The target was an acyl carrier protein from Sphingobium.

Target sequence: MARGGDIGMADVAALFADVFGIPAETVESATSADDVGTWDSMGHLVLIQTIEERFRITLEMNEMFEIVDAGSALTVLQRHGASGHA

Starting nanobody, numbered sequentially along the chain: QVQLQESGGGLVQAGGSLRLSCAASGRTVSDLDMGWFRQAPGKEREFVAAVYVILGITYYADSVKGRFTISRDNAKNTVFLQMNSLKPEDTAVYYCAGNDKKLLAAYPSFFDYWGKGTQVTVSS

Backbone model:
Amino acid sequence: MARGGDIGMADVAALFADVFGIPAETVESATSADDVGTWDSMGHLVLIQTIEERFRITLEMNEMFEIVDAGSALTVLQRHGASGHA
Amino acid sequence: QVQLQESGGGLVQAGGSLRLSCAASGRTVSDLDMGWFRQAPGKEREFVAAVYVILGITYYADSVKGRFTISRDNAKNTVFLQMNSLKPEDTAVYYCAGNDKKLLAAYPSFFDYWGKGTQVTVSS
Repeated sequence: MARGGDIGMADVAALFADVFGIPAETVESATSADDVGTWDSMGHLVLIQTIEERFRITLEMNEMFEIVDAGSALTVLQRHGASGHA
Repeated sequence: QVQLQESGGGLVQAGGSLRLSCAASGRTVSDLDMGWFRQAPGKEREFVAAVYVILGITYYADSVKGRFTISRDNAKNTVFLQMNSLKPEDTAVYYCAGNDKKLLAAYPSFFDYWGKGTQVTVSS
């Protein structure tokens, strides 16, 4: 991956496709568990684990609960990416 | 069908402790995500703590982390909130809540069942 700290919605879309089995092109900022049937409690934990492994970060407990849609997932990832660059 | 009844509220001095109980009927508390919310006058209802079915995960609001502990007693079909090191800003009506949705969420809209609330007042 050539994208250092520049994380965008395309990265989140790919993540959601891999974790939830939905087409990446359907992912929008507002895409949430209401839109994604595989996004139950287990799917949420898989999402968190995948984020931590793929981006090599550790999410705080409050950040796990901050992620409620693709937009908030992006915000959390960008926060860690910005911190990781420093 | 699910009914939740809080108890244990009251007046306590700052620095003191209080234990809230939430007795459930109609469902087994181990089958529900269970939580506590609170609402101070003029404020929105806010998340305090929850315990989730999946892996027994517990989650706390930053403002109470380290001071409050949520737990279940399955034999009594009851959820507790142990509140230590109480502060005047903890003054609120505390509500027990539960949900069937099996989502890892802490927003009030994700909880289906609610108790009537119990008043906690912390004097300085």

All structures and binding effects described here were computed, and none was measured.

## Variant 1

I57T+L104P was predicted to destabilize the complex. In the parent sequence, CDR2 Ile57 had rested on target Leu45, and CDR3 Leu104 against target Ser41, His44, Leu45 and Phe65. The variant could not be placed reliably. Both replacements offered less nonpolar surface, and proline may also have strained the loop.

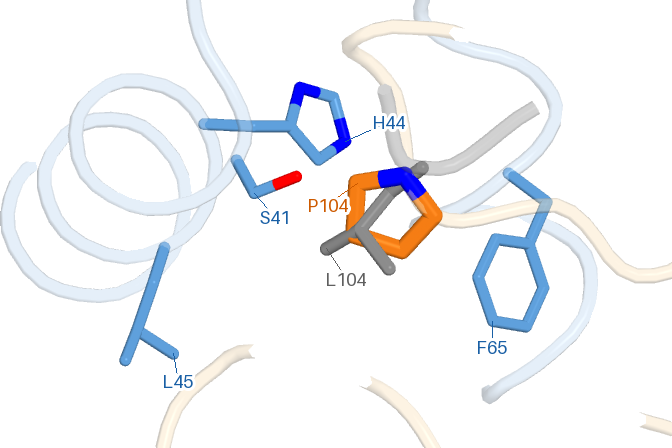
L104P beside target Ser41, His44, Leu45 and Phe65, with the old side chain gray, the new one orange and target residues blue. Only one of the repeated predictions is pictured each time, with dashes for its possible hydrogen bonds; only those that persist from model to model count as bonds in the text.

## Variant 2

Computed binding went down with I54L+Y107R+F110Q. Binder Ile54 had covered the target's helical Ser41, Met42 and Leu45, and Tyr107 had met target Val68, whereas Phe110 had no consistent partner. With the new binding geometry uncertain, the responsible mutation could not be identified.

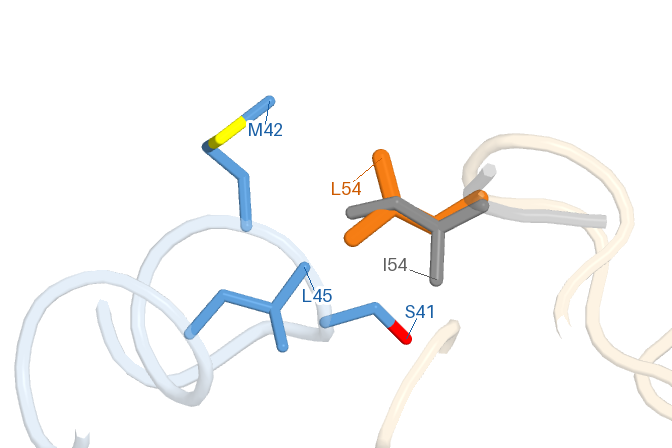
I54L near target Ser41, Met42 and Leu45.

## Variant 3

Y52K+I54L+Y59A came out behind in the prediction. In CDR2, Tyr52 had lain against target Phe65, and Tyr59 across target Met61, Asn62 and Phe65. No dependable binding mode emerged, plausibly because neither charged lysine nor small alanine could replace an aromatic ring on this largely nonpolar surface.

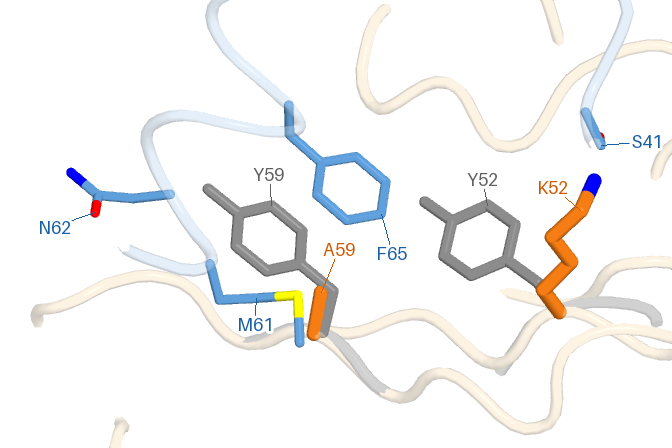
Y59A and Y52K, overlaid on the parent pose, with target Ser41, Met61, Asn62 and Phe65.

## Variant 4

Y59N+K102I+Y107K was expected to be a weaker binder, and its placement was unresolved. CDR3 Lys102 had hydrogen-bonded to target Ser41 through its backbone, which isoleucine could in principle also do. Replacing the binder tyrosines that faced target Phe65 and Val68 may have mattered more.

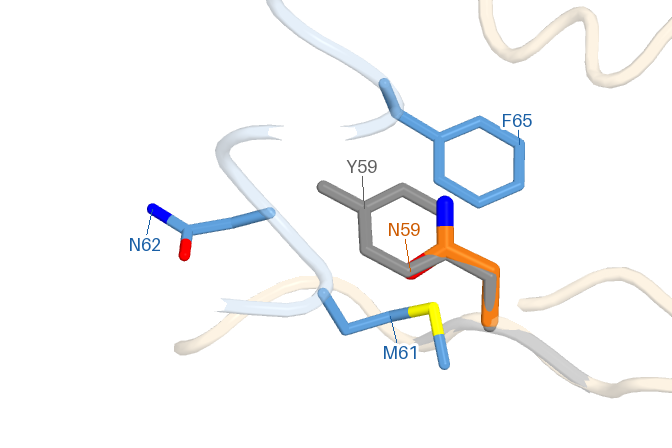
Y59N, overlaid on the parent pose, with target Met61, Asn62 and Phe65.

## Variant 5

The combination I57L+Y59N+A105Y was predicted to be deleterious. It again removed the binder's Tyr59 ring, and introduced a bulky one where CDR3 Ala105 had only grazed target Phe65. Lost packing or crowding could have been responsible, although the model was too uncertain to distinguish them.

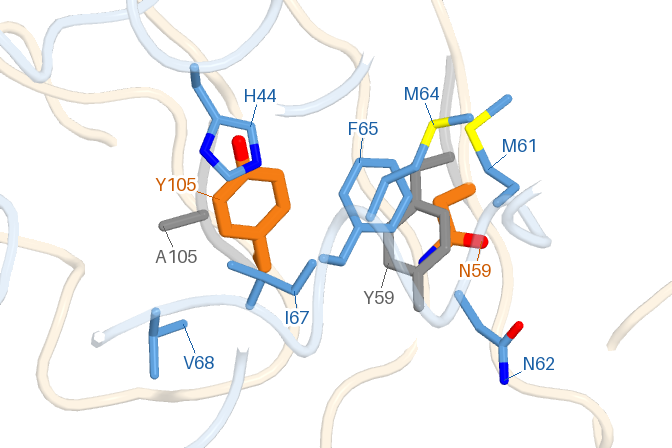
Y59N and A105Y near target His44, Met61, Asn62, Met64, Phe65 and Val68.

## Variant 6

With Y59N+A105G+Y107M, computed binding went down, and no clear arrangement was found. Y59N had now failed alongside different mutations, suggesting that short, polar asparagine covered target Met61 and Phe65 poorly. The starting nanobody remained the parent sequence.

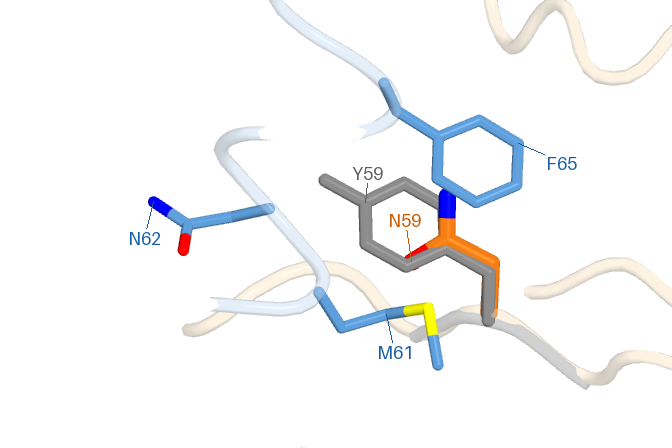
Y59N, superimposed on the parent pose, facing target Met61, Asn62 and Phe65.

## Variant 7

L104M+A105S was predicted to stabilize the complex greatly, and became the parent sequence. Binder Met104 kept leucine's contacts, reached target Met64 and formed a backbone hydrogen bond to target Ser41, while binder Leu103 lost its own. Binder Lys102 gained hydrogen bonds to the target backbone at Ala33 and Val36. Flexible methionine may have fitted better between the target's helices, although Ser105, still only brushing target Phe65, could have influenced the loop.

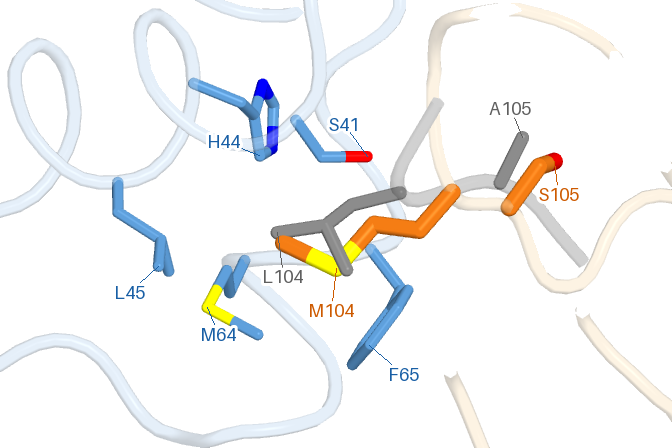
L104M and A105S with target Ser41, His44, Leu45, Met64 and Phe65.

## Variant 8

K102N+S105A+Y107P came out far behind in the prediction and lacked a reliable pose. Binder Lys102 had extended along target Ala33, Trp39 and Asp40, bonding to the backbone of that loop. Asparagine probably could not reach as far, and proline may have distorted CDR3 while removing the ring against target Val68.

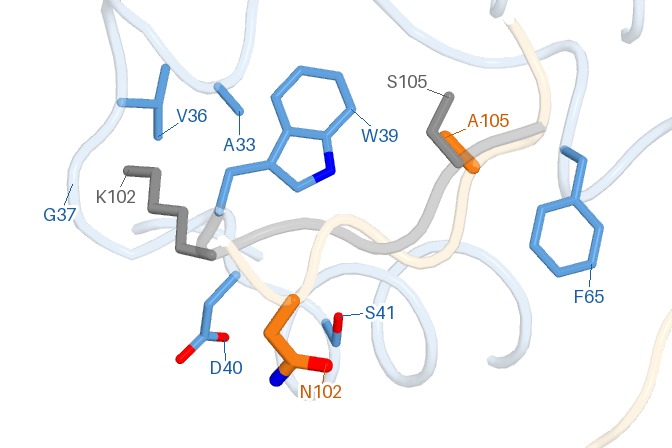
K102N and S105A, overlaid on the parent pose, near target Ala33, Val36, Gly37, Trp39, Asp40, Ser41 and Phe65.

## Variant 9

Computed binding went up with L55I+K102D+L103I, and all three mutations were carried forward. Binder residue 55, previously at the fringe of target Leu45, took over the Ser41, Met42 and Leu45 patch from binder Ile54. Binder Asp102 hydrogen-bonded to target Ser41, but gave up lysine's loop contacts and sat near the like-charged target Asp40. Binder Ile103 retained target Ala33 but lost Trp39 and His44. A better seating of CDR2 may have outweighed these costs.

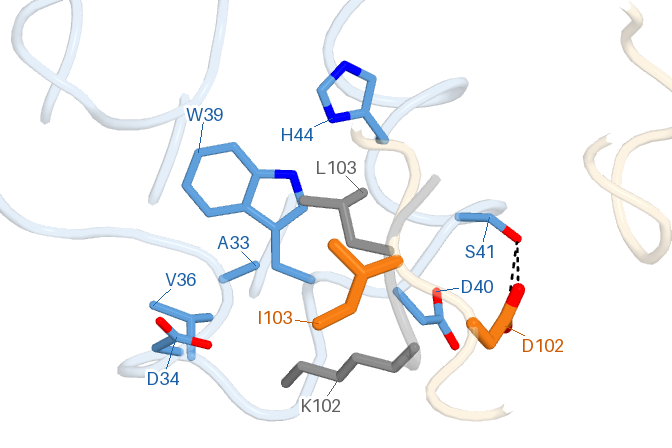
K102D and L103I beside target Ala33, Asp34, Trp39, Asp40, Ser41 and His44.

## Variant 10

I55L+Y59V+D102H was expected to be a much weaker binder, with no settled orientation. Valine offered less surface than binder Tyr59 to target Met61 and Phe65, and histidine may have disturbed the bonds from binder Asp102 to target Ser41. Leucine at binder position 55 had been tolerated earlier, making it a less obvious sole cause.

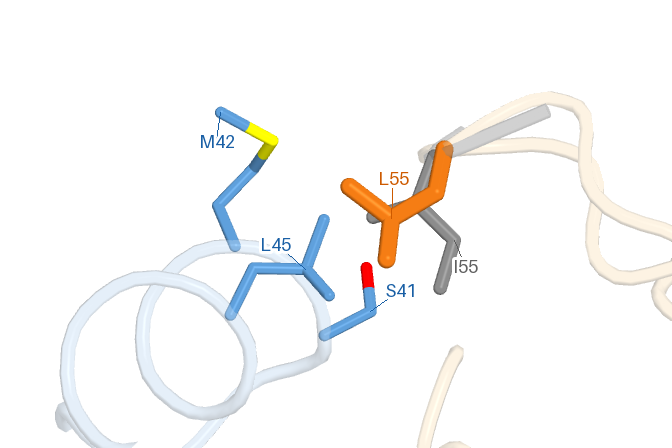
I55L, overlaid on the parent pose, with target Ser41, Met42 and Leu45.

## Variant 11

I57L+K101R+Y107R was predicted to be beneficial and became the parent sequence. Binder Arg101 formed a salt bridge with target Asp34, where lysine had made no lasting contact, and binder Phe110 settled against the same residue. Like their predecessors, binder Leu57 touched target Met61 and Phe65, and Arg107 touched target Val68. The salt bridge was the likeliest contributor, although it was not tested alone. I57L and Y107R had each appeared in losing variants, showing how a combination can obscure a tolerated mutation.

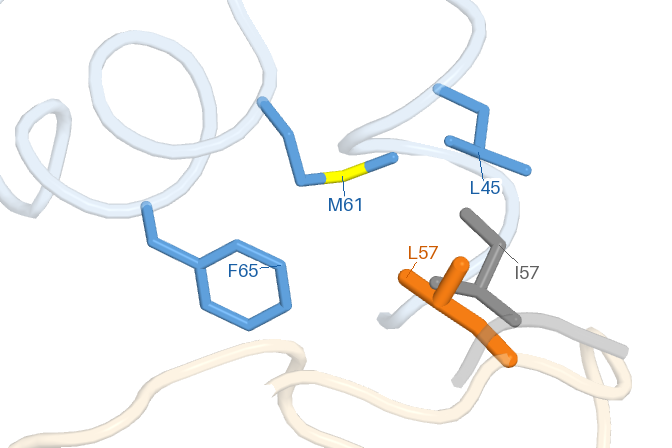
I57L with target Leu45, Met61 and Phe65.

## Variant 12

Y52W+I103A was predicted to destabilize the complex severely, leaving its geometry uncertain. Tryptophan may have been too large for the space binder Tyr52 occupied against target Phe65. Alternatively, alanine may have been too short to preserve the packing of binder Ile103 on target Ala33.

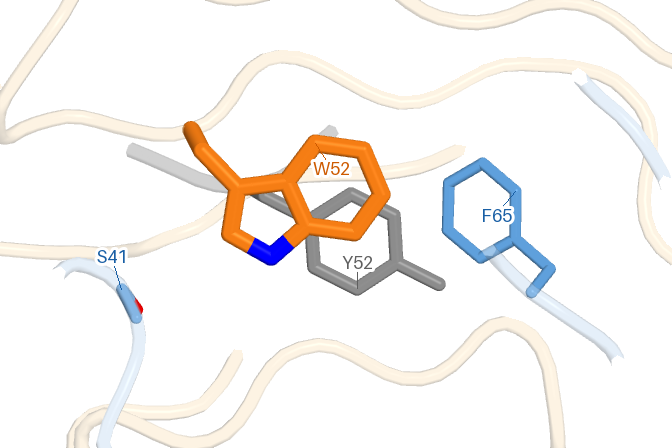
Y52W near target Ser41 and Phe65.

## Variant 13

Computed binding went down sharply with I55E+L57H+A106M, and the nanobody found no convincing position. Binder Ile55 and Leu57 had together covered target Met42, Leu45, Met61 and Phe65, where burying charged or polar groups would probably be costly. Methionine also added bulk where binder Ala106 had scarcely reached target Phe65.

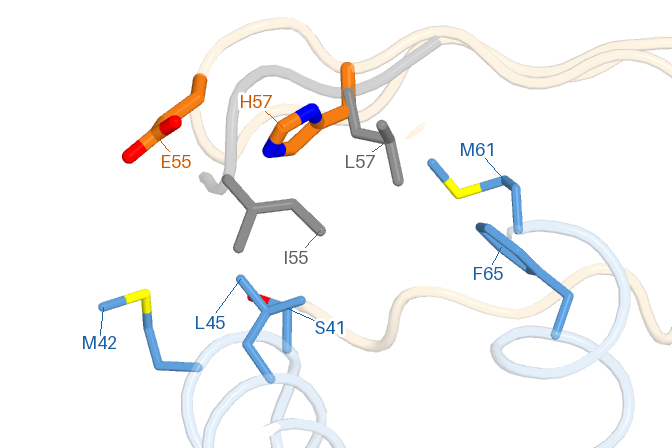
I55E and L57H, overlaid on the parent pose, with target Ser41, Met42, Leu45, Met61 and Phe65.

## Variant 14

M104L+F110E came out behind in the prediction. Binder Leu104 held target His44, Leu45 and Phe65 but lost Ser41, and binder Ile54 displaced Ile55 from the Met42 patch on the target. Binder Glu110 put negative charge beside target Asp34, where phenylalanine had packed. Repulsion and poorer packing may both have contributed.

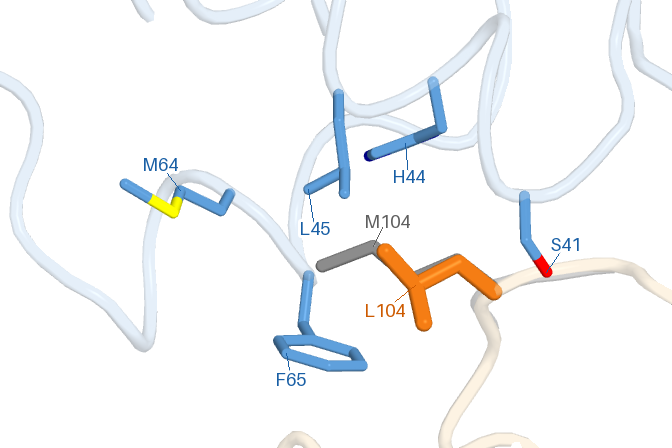
M104L with target Ser41, His44, Leu45, Met64 and Phe65.

## Variant 15

I103V+M104E+F110S was predicted to be strongly deleterious, and no trustworthy complex was obtained. Glutamate at binder position 104 would have faced target Leu45 and Phe65, an unfavorable setting for a charge. Valine and serine also shrank the side chains that had met target Ala33 and Asp34, respectively.

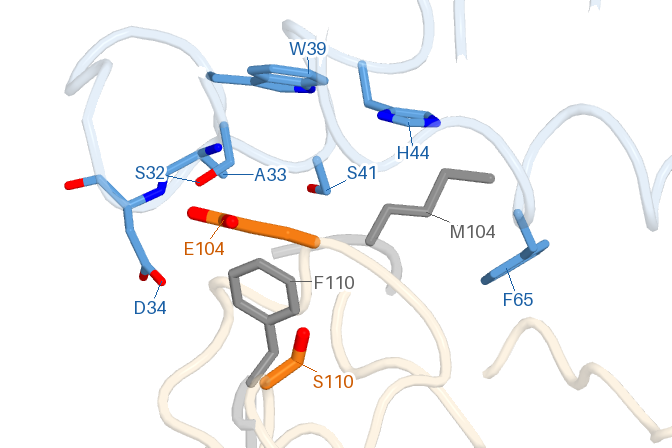
M104E and F110S, overlaid on the parent pose, near target Ala33, Asp34, Trp39, Ser41, His44 and Phe65.

## Variant 16

I55Y+R101T+D102L was expected to be a far weaker binder, and its binding mode was undetermined. Threonine could not reproduce the salt bridge from binder Arg101 to target Asp34, and leucine lacked a polar group to offer target Ser41. Tyrosine may also have crowded target Met42 and Leu45.

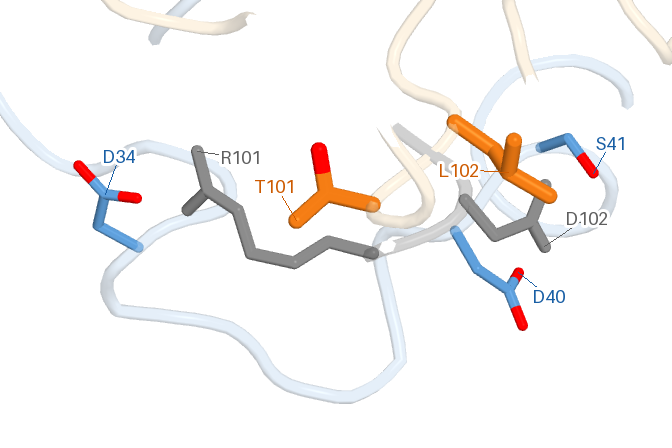
D102L and R101T near target Asp34, Asp40 and Ser41.

## Variant 17

For Y52E+I55N+M104L, computed binding went down steeply, without a well-defined interface. Leucine at binder position 104 had supported a pose before, so the likelier causes were the charge introduced beside target Phe65 and the amide facing target Met42 and Leu45.

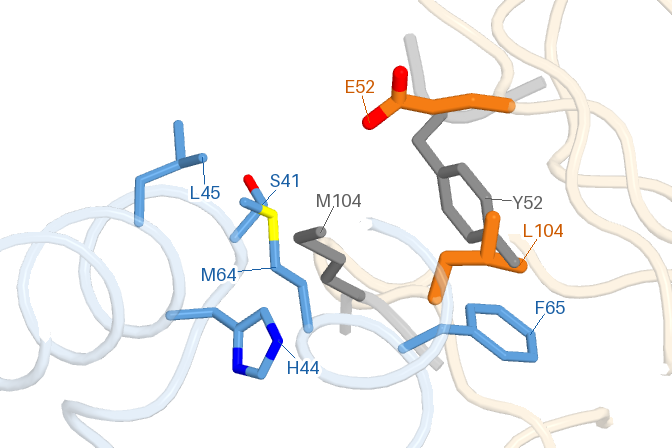
M104L and Y52E with target Ser41, His44, Leu45, Met64 and Phe65.

## What the predictions favored

The best design was variant 11, which carried L55I+I57L+K101R+K102D+L103I+L104M+A105S+Y107R. It came out far ahead of the starting nanobody in the prediction, with a confidently modelled interface.

Final sequence: QVQLQESGGGLVQAGGSLRLSCAASGRTVSDLDMGWFRQAPGKEREFVAAVYVIIGLTYYADSVKGRFTISRDNAKNTVFLQMNSLKPEDTAVYYCAGNDRDIMSARPSFFDYWGKGTQVTVSS

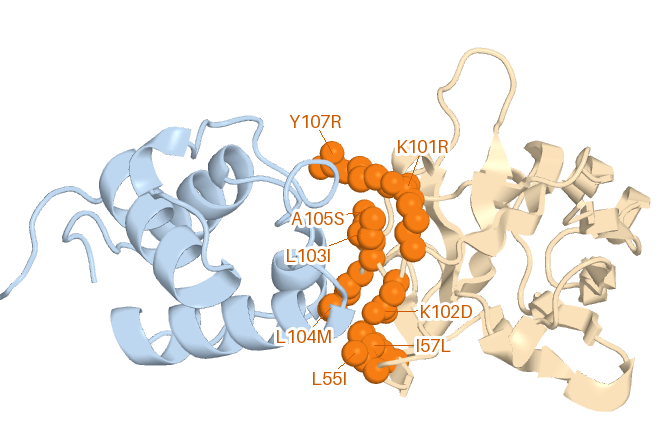
The final complex, with the target pale blue, the binder pale orange and side chains differing from the start as orange spheres.

The predictions favored nonpolar coverage of the target's helical Met42, Leu45, Met61 and Phe65. The binder supplied this with tyrosines at 52 and 59, branched aliphatic residues at 55 and 57, and methionine at 104. Along the neighboring target loop, the preferred arrangement paired binder Arg101 and Phe110 with Asp34, and binder Ile103 with Ala33. Binder position 102 hydrogen-bonded to target Ser41 as either lysine or aspartate, and position 107 met target Val68 as either tyrosine or arginine.

Because mutations were always combined, individual preferences remained inferences. The predictions nonetheless argued against replacing either CDR2 tyrosine, putting polar or charged side chains at binder positions 55, 57 or 104, introducing proline into CDR3, or placing an acidic residue at 110, beside target Asp34.